Our target is a 3-oxoacyl-[acyl-carrier-protein] reductase from *Rotaria sordida*, perhaps a single domain of it: MSRNALVTGAARGIGRAIALHLARDGLNVAVNDIKRSSSGLNKVHQEIEKMGRKSVAITADVSVDKEVETMMQNAAKELGSLDVVVANAGIAQVKPIVDITTEDWDKIFAVNTRGVFL

Our starting binder, a nanobody, with both chains numbered straight through from their first residue: QVQLQESGGGLVQAGGSLRLSCAASGQTSSISINGWFRQAPGKEREFVALIIRAIDFTYYADSVQGRFTISRDNAETTVYLQMNSLKPEDTAVYYCAASDDAFFDEDGGYDYWGQGTQVTVSS

Predicted structure:
Amino acid sequence: MSRNALVTGAARGIGRAIALHLARDGLNVAVNDIKRSSSGLNKVHQEIEKMGRKSVAITADVSVDKEVETMMQNAAKELGSLDVVVANAGIAQVKPIVDITTEDWDKIFAVNTRGVFL
Amino acid sequence: QVQLQESGGGLVQAGGSLRLSCAASGQTSSISINGWFRQAPGKEREFVALIIRAIDFTYYADSVQGRFTISRDNAETTVYLQMNSLKPEDTAVYYCAASDDAFFDEDGGYDYWGQGTQVTVSS
């Protein structure tokens, strides 16, 4: 019974370590970083798949709201749901996503964005 | 509001061990990330370890990996740093840190900081 995660800033450093940790814990993991980091991001993607977990690599600039929205939608579509979102700036809530609406995505997105702008 | 207080520092000989504690008070239920940093005289503050309880994740600076262990009491808000095989290079003021928000940055973008506890490792 796999849960699905998205980790932003995952190409190196702590973000990479979180992504690999979640994959070892049995989650499927979508990984994100900026386009400039796509080589490192692809390596993390491949490492996760070698563990036998599903993964997708998504380039996006998390400082741009539209790119974050698109990234969240694509990750959920590719994995089937999102249960855990880890921004390289924090932890979002865990939620089973059987019938995710656009409104539910806005709530997840707003929490992470609000935390940054405190 | 959250207030952090470190304890457990002191003088120890090389190869020895110390256990640091970080007690939190105030609105502690909102804390999502806990970390430890250290600062040696004349140097910039550096990351030591962090813990994210929600995903059972710990992470360490390369210089302490395998020697230090961060942990958190599930029933309380006290965070520990177990320091083994101590070296003179570990001499520093150790700070605990915590963050409410789900944003984490290796550069120490934490919301709350303790006042620090001195650790001195002699040869």

Everything I describe, structures and outcomes alike, is computed, and no experiment has checked any of it.

## Design 1: positions 54 and 59

The Ala54 to Met and Tyr59 to Met variant is thought to leave this binder far less able to bind the target, so the template stays as it is. Both positions sit in CDR2. In the template, Tyr59 packs against the target's Ile14 and Ala17, while Ala54 has no steady contact. With both methionines in, the model no longer settles on a binding pose. Methionine has no aromatic ring, which may cost something at 59, but the two swaps aren't separated.

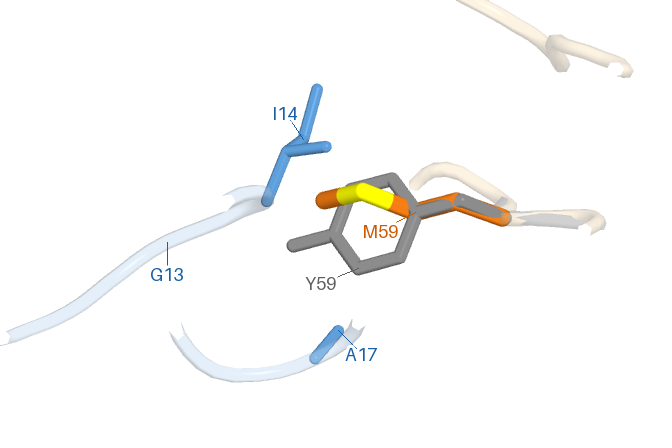
Tyr59 to Met on the binder, near the target's Gly13, Ile14 and Ala17, with the old side chain gray, the new one orange and the target blue. The close-ups each come from a single predicted structure, whose polar contacts are dashed; some don't hold up in repeat predictions, and the text doesn't count them.

## Design 2: positions 57, 103 and 106

Within the binder, the change of Phe57 to Trp, Phe103 to Gly and Glu106 to Ile is predicted to decrease affinity for the target by a wide margin. We keep the template. Phe57, in CDR2, lies against the target's Ile14, Ala17, Ile18 and His21. In CDR3, Phe103 only grazes Gly90 and Ile91, and Glu106 has no steady contact. None of the three new residues finds a reliable place. Tryptophan is bulkier than phenylalanine and may not fit at 57, though either partner could share the blame.

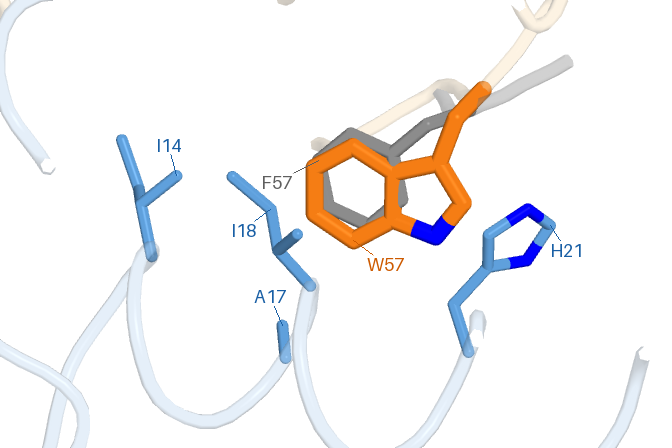
Phe57 to Trp on the binder, drawn with the target's Ile14, Ala17, Ile18 and His21.

## Design 3: positions 57, 101 and 102

With Phe57 to Arg, Asp101 to Gly and Ala102 to Trp, the binder likely ranks far below the template, which carries on unchanged. Phe57 has the same packing to lose as before. The two CDR3 residues do little here: Asp101 lightly touches the target's Val116, and Ala102 brushes Ile91 and Ala92. The predicted pose falls apart. One plausible reason is that arginine brings a charge to a largely greasy patch, but the contacts can't isolate it from the other two swaps.

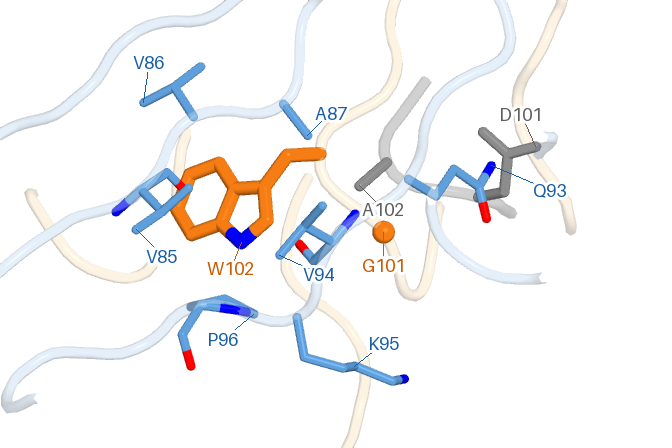
Ala102 to Trp and Asp101 to Gly on the binder, with target residues including Val86, Ala87 and Lys95.

## Design 4: positions 57 and 59

Predicted binding strength for the Phe57 to Asn and Tyr59 to Phe variant is far lower than for the template, so neither swap is kept. These CDR2 neighbors share a surface: Phe57 covers the target's Ile14, Ala17, Ile18 and His21, and Tyr59 covers Ile14 and Ala17. Afterward there is no dependable pose. Asparagine is small and polar, probably a poor replacement for phenylalanine against those isoleucines. Phenylalanine at 59 loses only tyrosine's hydroxyl, and its own effect stays unknown.

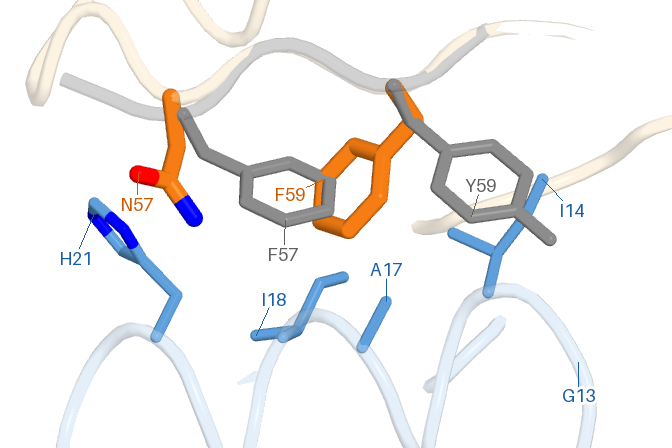
Phe57 to Asn and Tyr59 to Phe on the binder, beside the target's Ile14, Ala17, Ile18 and His21.

## Design 5: positions 56, 103 and 107

Asp56 to Arg, Phe103 to Pro and Asp107 to Glu, compared with the template, are together predicted to enhance affinity for the target. All three carry forward. At 56, in CDR2, the hydrogen bond to the target's His21 comes from the binder's backbone, and it survives the swap. In CDR3, Phe103 grazes Gly90 and Ile91, whereas Pro103 grazes Gly90 and Arg114. Position 107 has no steady contact either way. The whole pose shifts, and these contacts don't tell us which swap helps.

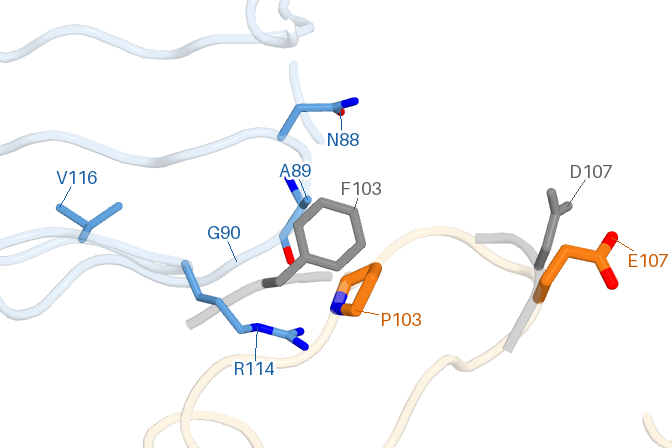
Phe103 to Pro and Asp107 to Glu on the binder, near the target's Asn88, Gly90 and Arg114.

## Design 6: positions 32, 57 and 104

The Ser32 to Thr, Phe57 to Asn and Phe104 to Trp variant is thought to leave this binder far less able to bind the target. The template holds. Ser32, in CDR1, has no steady contact. Phe57 now packs on the target's Ala17, Ile18 and His21, and Phe104, in CDR3, on Ile14, Ile18, Val86 and Asn88. After the swaps, no pose is trustworthy. Asparagine's polarity again looks ill suited to position 57, but tryptophan's extra bulk at 104 could matter too.

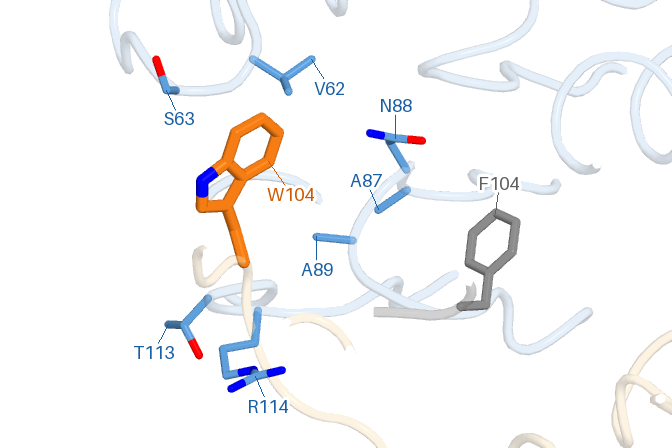
Phe104 to Trp on the binder, with target residues including Ala87, Asn88 and Arg114.

## Design 7: positions 101 and 106

Within the binder, the Asp101 to Lys and Glu106 to Asp change is predicted to increase affinity for the target, and both swaps join the template. The contacts give no hint why. In CDR3, the backbone of Asp101 hydrogen-bonds to the target's Arg114, and that bond is gone with Lys101. Position 106 has no steady contact before or after. So a visible contact disappears while the prediction improves, and I can't assign the gain to either swap.

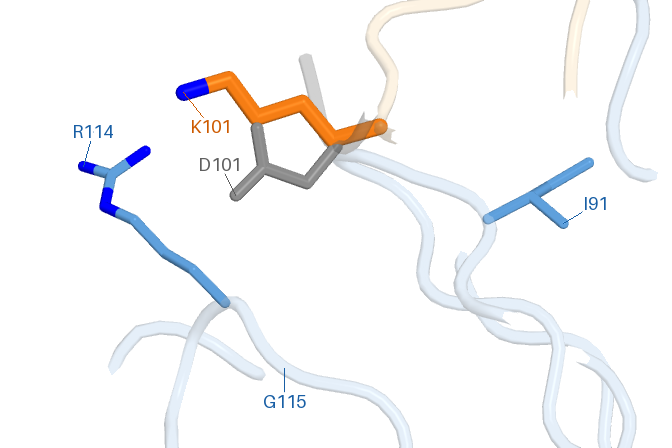
Asp101 to Lys on the binder, near the target's Ile91, Arg114 and Gly115.

## Design 8: positions 52, 100 and 104

With Ile52 to Val, Asp100 to Pro and Phe104 to Leu, the binder likely ranks below the template, so we leave all three behind. Ile52, in CDR2, loses a light touch on the target's Ile18. Asp100 has no steady contact, and neither does its replacement. In CDR3, Phe104 packs on Ile14, Ile18, Val86 and Gly90, while Leu104 merely skims Ile14, Asn88 and Ala92. The pose moves, and Pro103 gains packing on Ile18. With losses and a gain mixed together, the contacts don't single out a culprit.

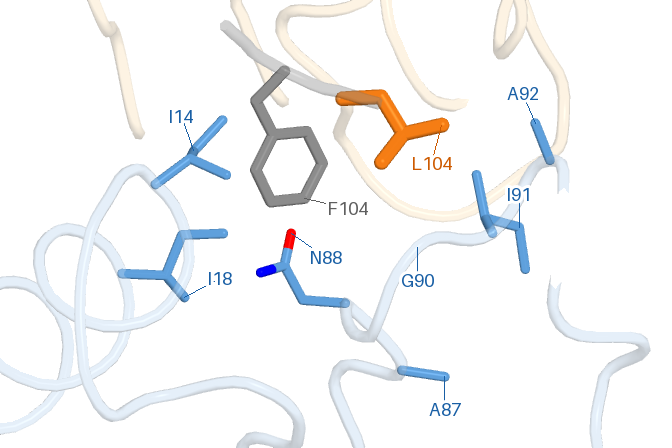
Phe104 to Leu on the binder, drawn with target residues including Ile14, Ile18 and Asn88.

## Design 9: positions 29, 100 and 104

Predicted binding strength for the Ser29 to Phe, Asp100 to Arg and Phe104 to Ser variant is higher than for the template, and all three swaps are kept. Positions 29, in CDR1, and 100, in CDR3, make no steady contact before or after. Phe104 gives up its broad packing, and Ser104 just brushes the target's Ile14. But the pose shifts: Pro103 now packs on Ile18 and Asp105 on Ile14, while Leu50 loses its packing on Ile14. Perhaps the smaller serine lets its neighbors closer, though no variant tests that alone.

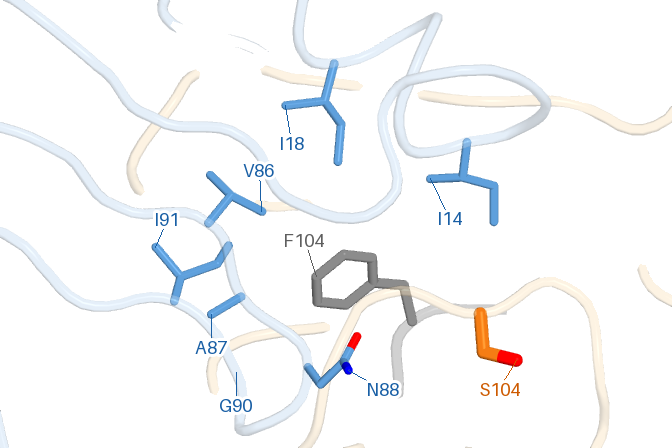
Phe104 to Ser on the binder, with target residues including Ile14, Ile18 and Val86.

## Design 10: positions 50, 57 and 59

Leu50 to Phe, Phe57 to Leu and Tyr59 to Asn, compared with the template, are predicted to reduce affinity for the target severely. None is kept. All three sit in CDR2. Leu50 lightly touches the target's Ile14, Phe57 packs on Ala17, Ile18 and His21, and Tyr59 on Ile14 and Ala17. The new version has no convincing pose. Positions 57 and 59 both lose an aromatic ring, a likely cost, but the bulkier Phe50 is also in play.

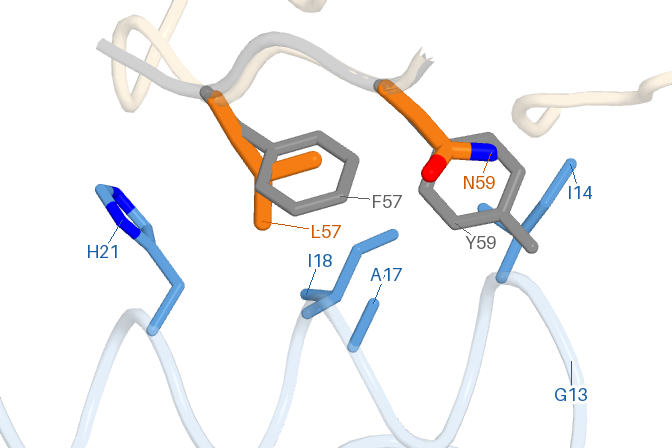
Phe57 to Leu and Tyr59 to Asn on the binder, beside the target's Ile14, Ala17, Ile18 and His21.

## Design 11: positions 103 and 104

The Pro103 to Val and Ser104 to Tyr variant is thought to leave this binder far less able to bind the target, and the template stands. In CDR3, Pro103 packs on the target's Ile18 and Val86, and Val103 keeps no steady contact. Ser104's light touch on Ile14 becomes Tyr104's light touch on Ala89 and Gly90. The pose shifts, and Asp105 loses its packing on Ile14. Tyrosine is much larger than serine and may push the loop aside.

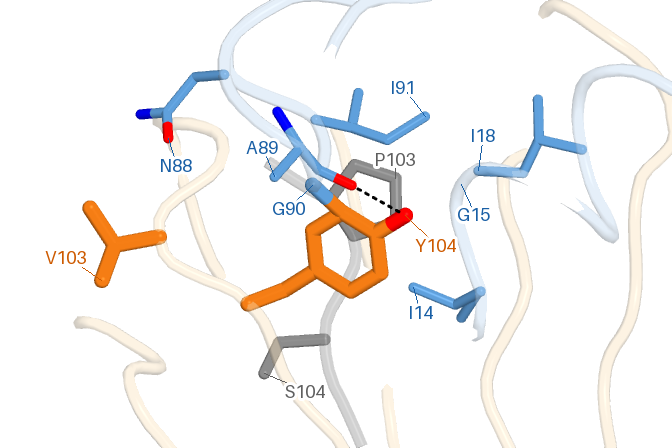
Pro103 to Val and Ser104 to Tyr on the binder, with target residues including Ile14, Ile18 and Gly90.

## Design 12: positions 55 and 101

Within the binder, the Ile55 to Met and Lys101 to Gln change is predicted to decrease affinity for the target by a large margin. We stay with the template. Yet Met55, in CDR2, keeps both the backbone hydrogen bond to the target's His21 and the packing on Leu22. In CDR3, Gln101 gains a faint touch on Phe109. The pose moves, Tyr59 picks up Gly13, and Ala102 loses Asn88. That one loss hardly explains so large a drop.

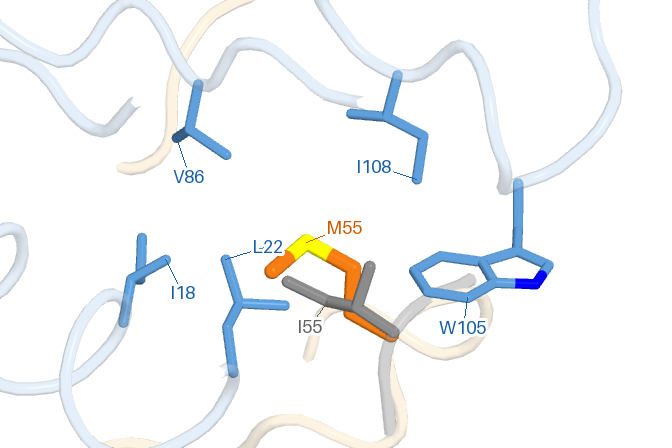
Ile55 to Met on the binder, near the target's Ile18, Leu22 and Val86.

## Design 13: positions 55, 100 and 102

With Ile55 to Ser, Arg100 to Lys and Ala102 to Pro, the binder likely ranks far below the template, which is unchanged. Ile55 has its backbone bond to the target's His21 and its packing on Leu22. Arg100 has no steady contact, and Ala102 packs on Asn88. With the swaps, the predicted pose is lost. Serine is small and polar, so it probably covers Leu22 poorly, but Pro102 may contribute as well.

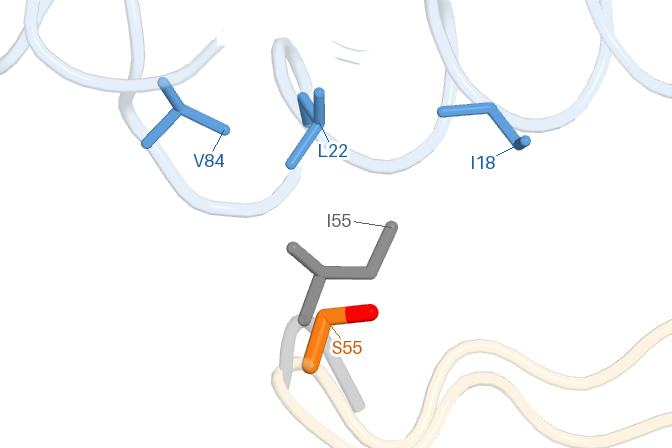
Ile55 to Ser on the binder, with the target's Ile18, Leu22 and Val84.

## Design 14: positions 57 and 59

Predicted binding strength for the Phe57 to Met and Tyr59 to His variant is far lower than for the template, so both swaps are dropped. Met57 still packs on the target's Ala17, Ile18 and His21, and His59 still packs on Ile14 and Ala17. The pose shifts: Leu50 gains Ile14, Ile52 gains Ile18, and Asp105 loses Ile14. The contact list doesn't account for the size of the drop. It does warn us that touching the same residues isn't enough.

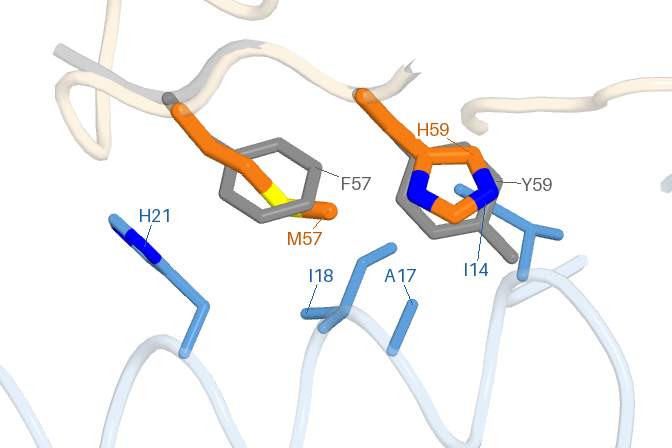
Phe57 to Met and Tyr59 to His on the binder, beside the target's Ile14, Ala17, Ile18 and His21.

## Design 15: positions 56, 57 and 101

Arg56 to Gln, Phe57 to His and Lys101 to Thr, compared with the template, are predicted to reduce affinity for the target heavily, and none carries forward. Arg56 holds the target's His21 through its backbone, Phe57 packs on Ala17, Ile18 and His21, and Lys101 has no steady contact. No reliable pose remains. Histidine is smaller and more polar than phenylalanine, a likely handicap at 57, though two positive charges also go.

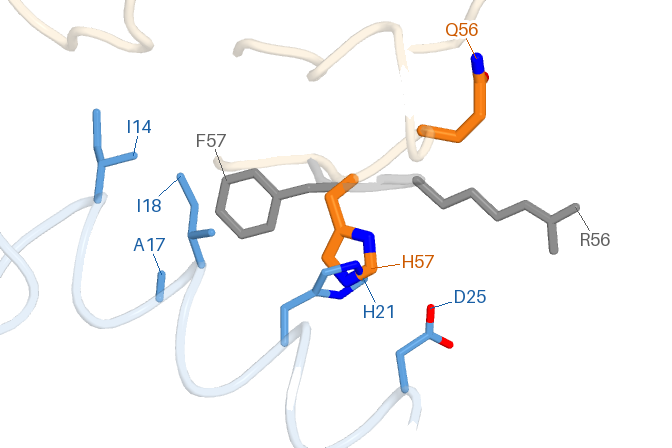
Phe57 to His and Arg56 to Gln on the binder, with target residues including Ala17, Ile18 and His21.

## Design 16: positions 31, 102 and 104

The Ile31 to Leu, Ala102 to Asn and Ser104 to Gly variant is thought to leave this binder far less able to bind the target. The template remains. Ile31, in CDR1, has no steady contact, nor does Leu31. In CDR3, Ala102 packs on the target's Asn88, while Asn102 only grazes Ala87 and Gly90. Position 104 keeps its light touch on Ile14. The pose shifts, Leu50 gains Ile14, and Asp105 loses it. Asparagine is larger than alanine and may disturb this spot.

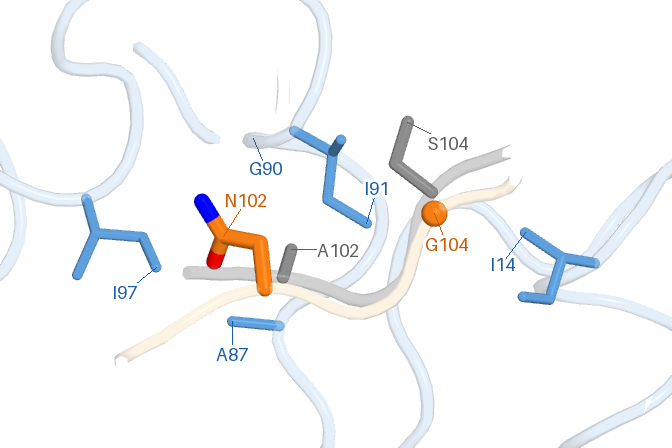
Ala102 to Asn and Ser104 to Gly on the binder, with target residues including Ile14, Ala87 and Gly90.

## Design 17: positions 50, 52 and 103

Within the binder, the Leu50 to Phe, Ile52 to Thr and Pro103 to Ala change is predicted to decrease affinity for the target sharply, so the template is kept. In CDR2, Leu50 lightly touches the target's Ile14, and Ile52 lightly touches Ile18. In CDR3, Pro103 packs on Ile18 and Val86. The variant gives no dependable pose. Alanine offers less surface than proline, a possible loss at 103, but the three swaps come as a set.

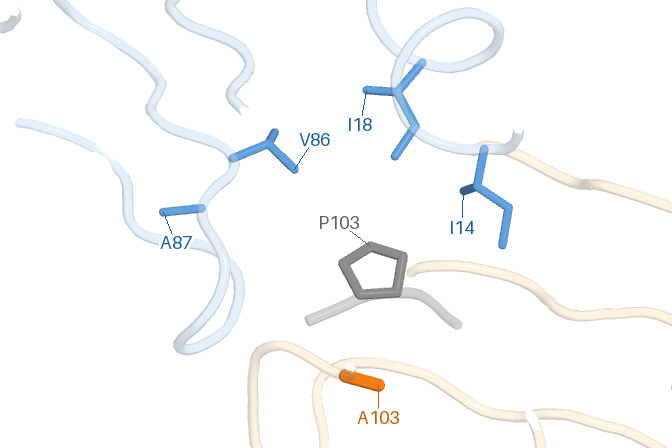
Pro103 to Ala on the binder, near the target's Ile14, Ile18, Val86 and Ala87.

## Where we end up

The best design overall is the one from Design 9, carrying the swaps kept from Designs 5, 7 and 9. It is predicted to bind far better than the start: QVQLQESGGGLVQAGGSLRLSCAASGQTFSISINGWFRQAPGKEREFVALIIRAIRFTYYADSVQGRFTISRDNAETTVYLQMNSLKPEDTAVYYCAASRKAPSDDEGGYDYWGQGTQVTVSS

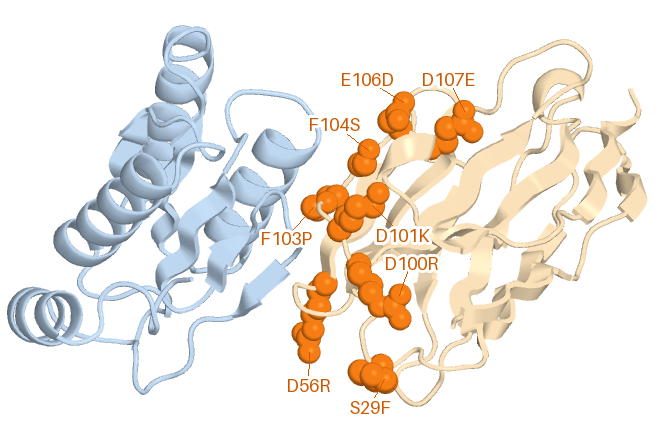
The whole final complex, target pale blue and binder pale orange, with side chains that differ from the start as orange spheres.

## What this target wants from a binder

The predictions favor a greasy, well-shaped CDR2 against the target's helices. Position 57 is the clearest case: phenylalanine packs on Ala17, Ile18 and His21, and Trp, Arg, Asn, Leu, Met and His all fare far worse, though always alongside other swaps. Tyrosine at 59 suits Ile14 and Ala17, and Met, Phe, Asn and His all appear in losing sets. At 55, isoleucine covers Leu22, and neither Met nor Ser does well in company. Position 56 holds His21 through its backbone. Arginine is favored there, but only as part of a group.

In CDR3, the predictions favor small or compact residues: alanine at 102 by Asn88, proline at 103 against Ile18 and Val86, and serine at 104. Asp105 packs on Ile14 and is never swapped, so its own worth is untested.

What to avoid, with the same caution, is polar or charged replacements at 57, larger residues at 102, and changes that pull Pro103 off its patch. And don't judge by contacts alone: Design 7 loses a hydrogen bond and improves, while Design 14 keeps its main packing and falls far behind.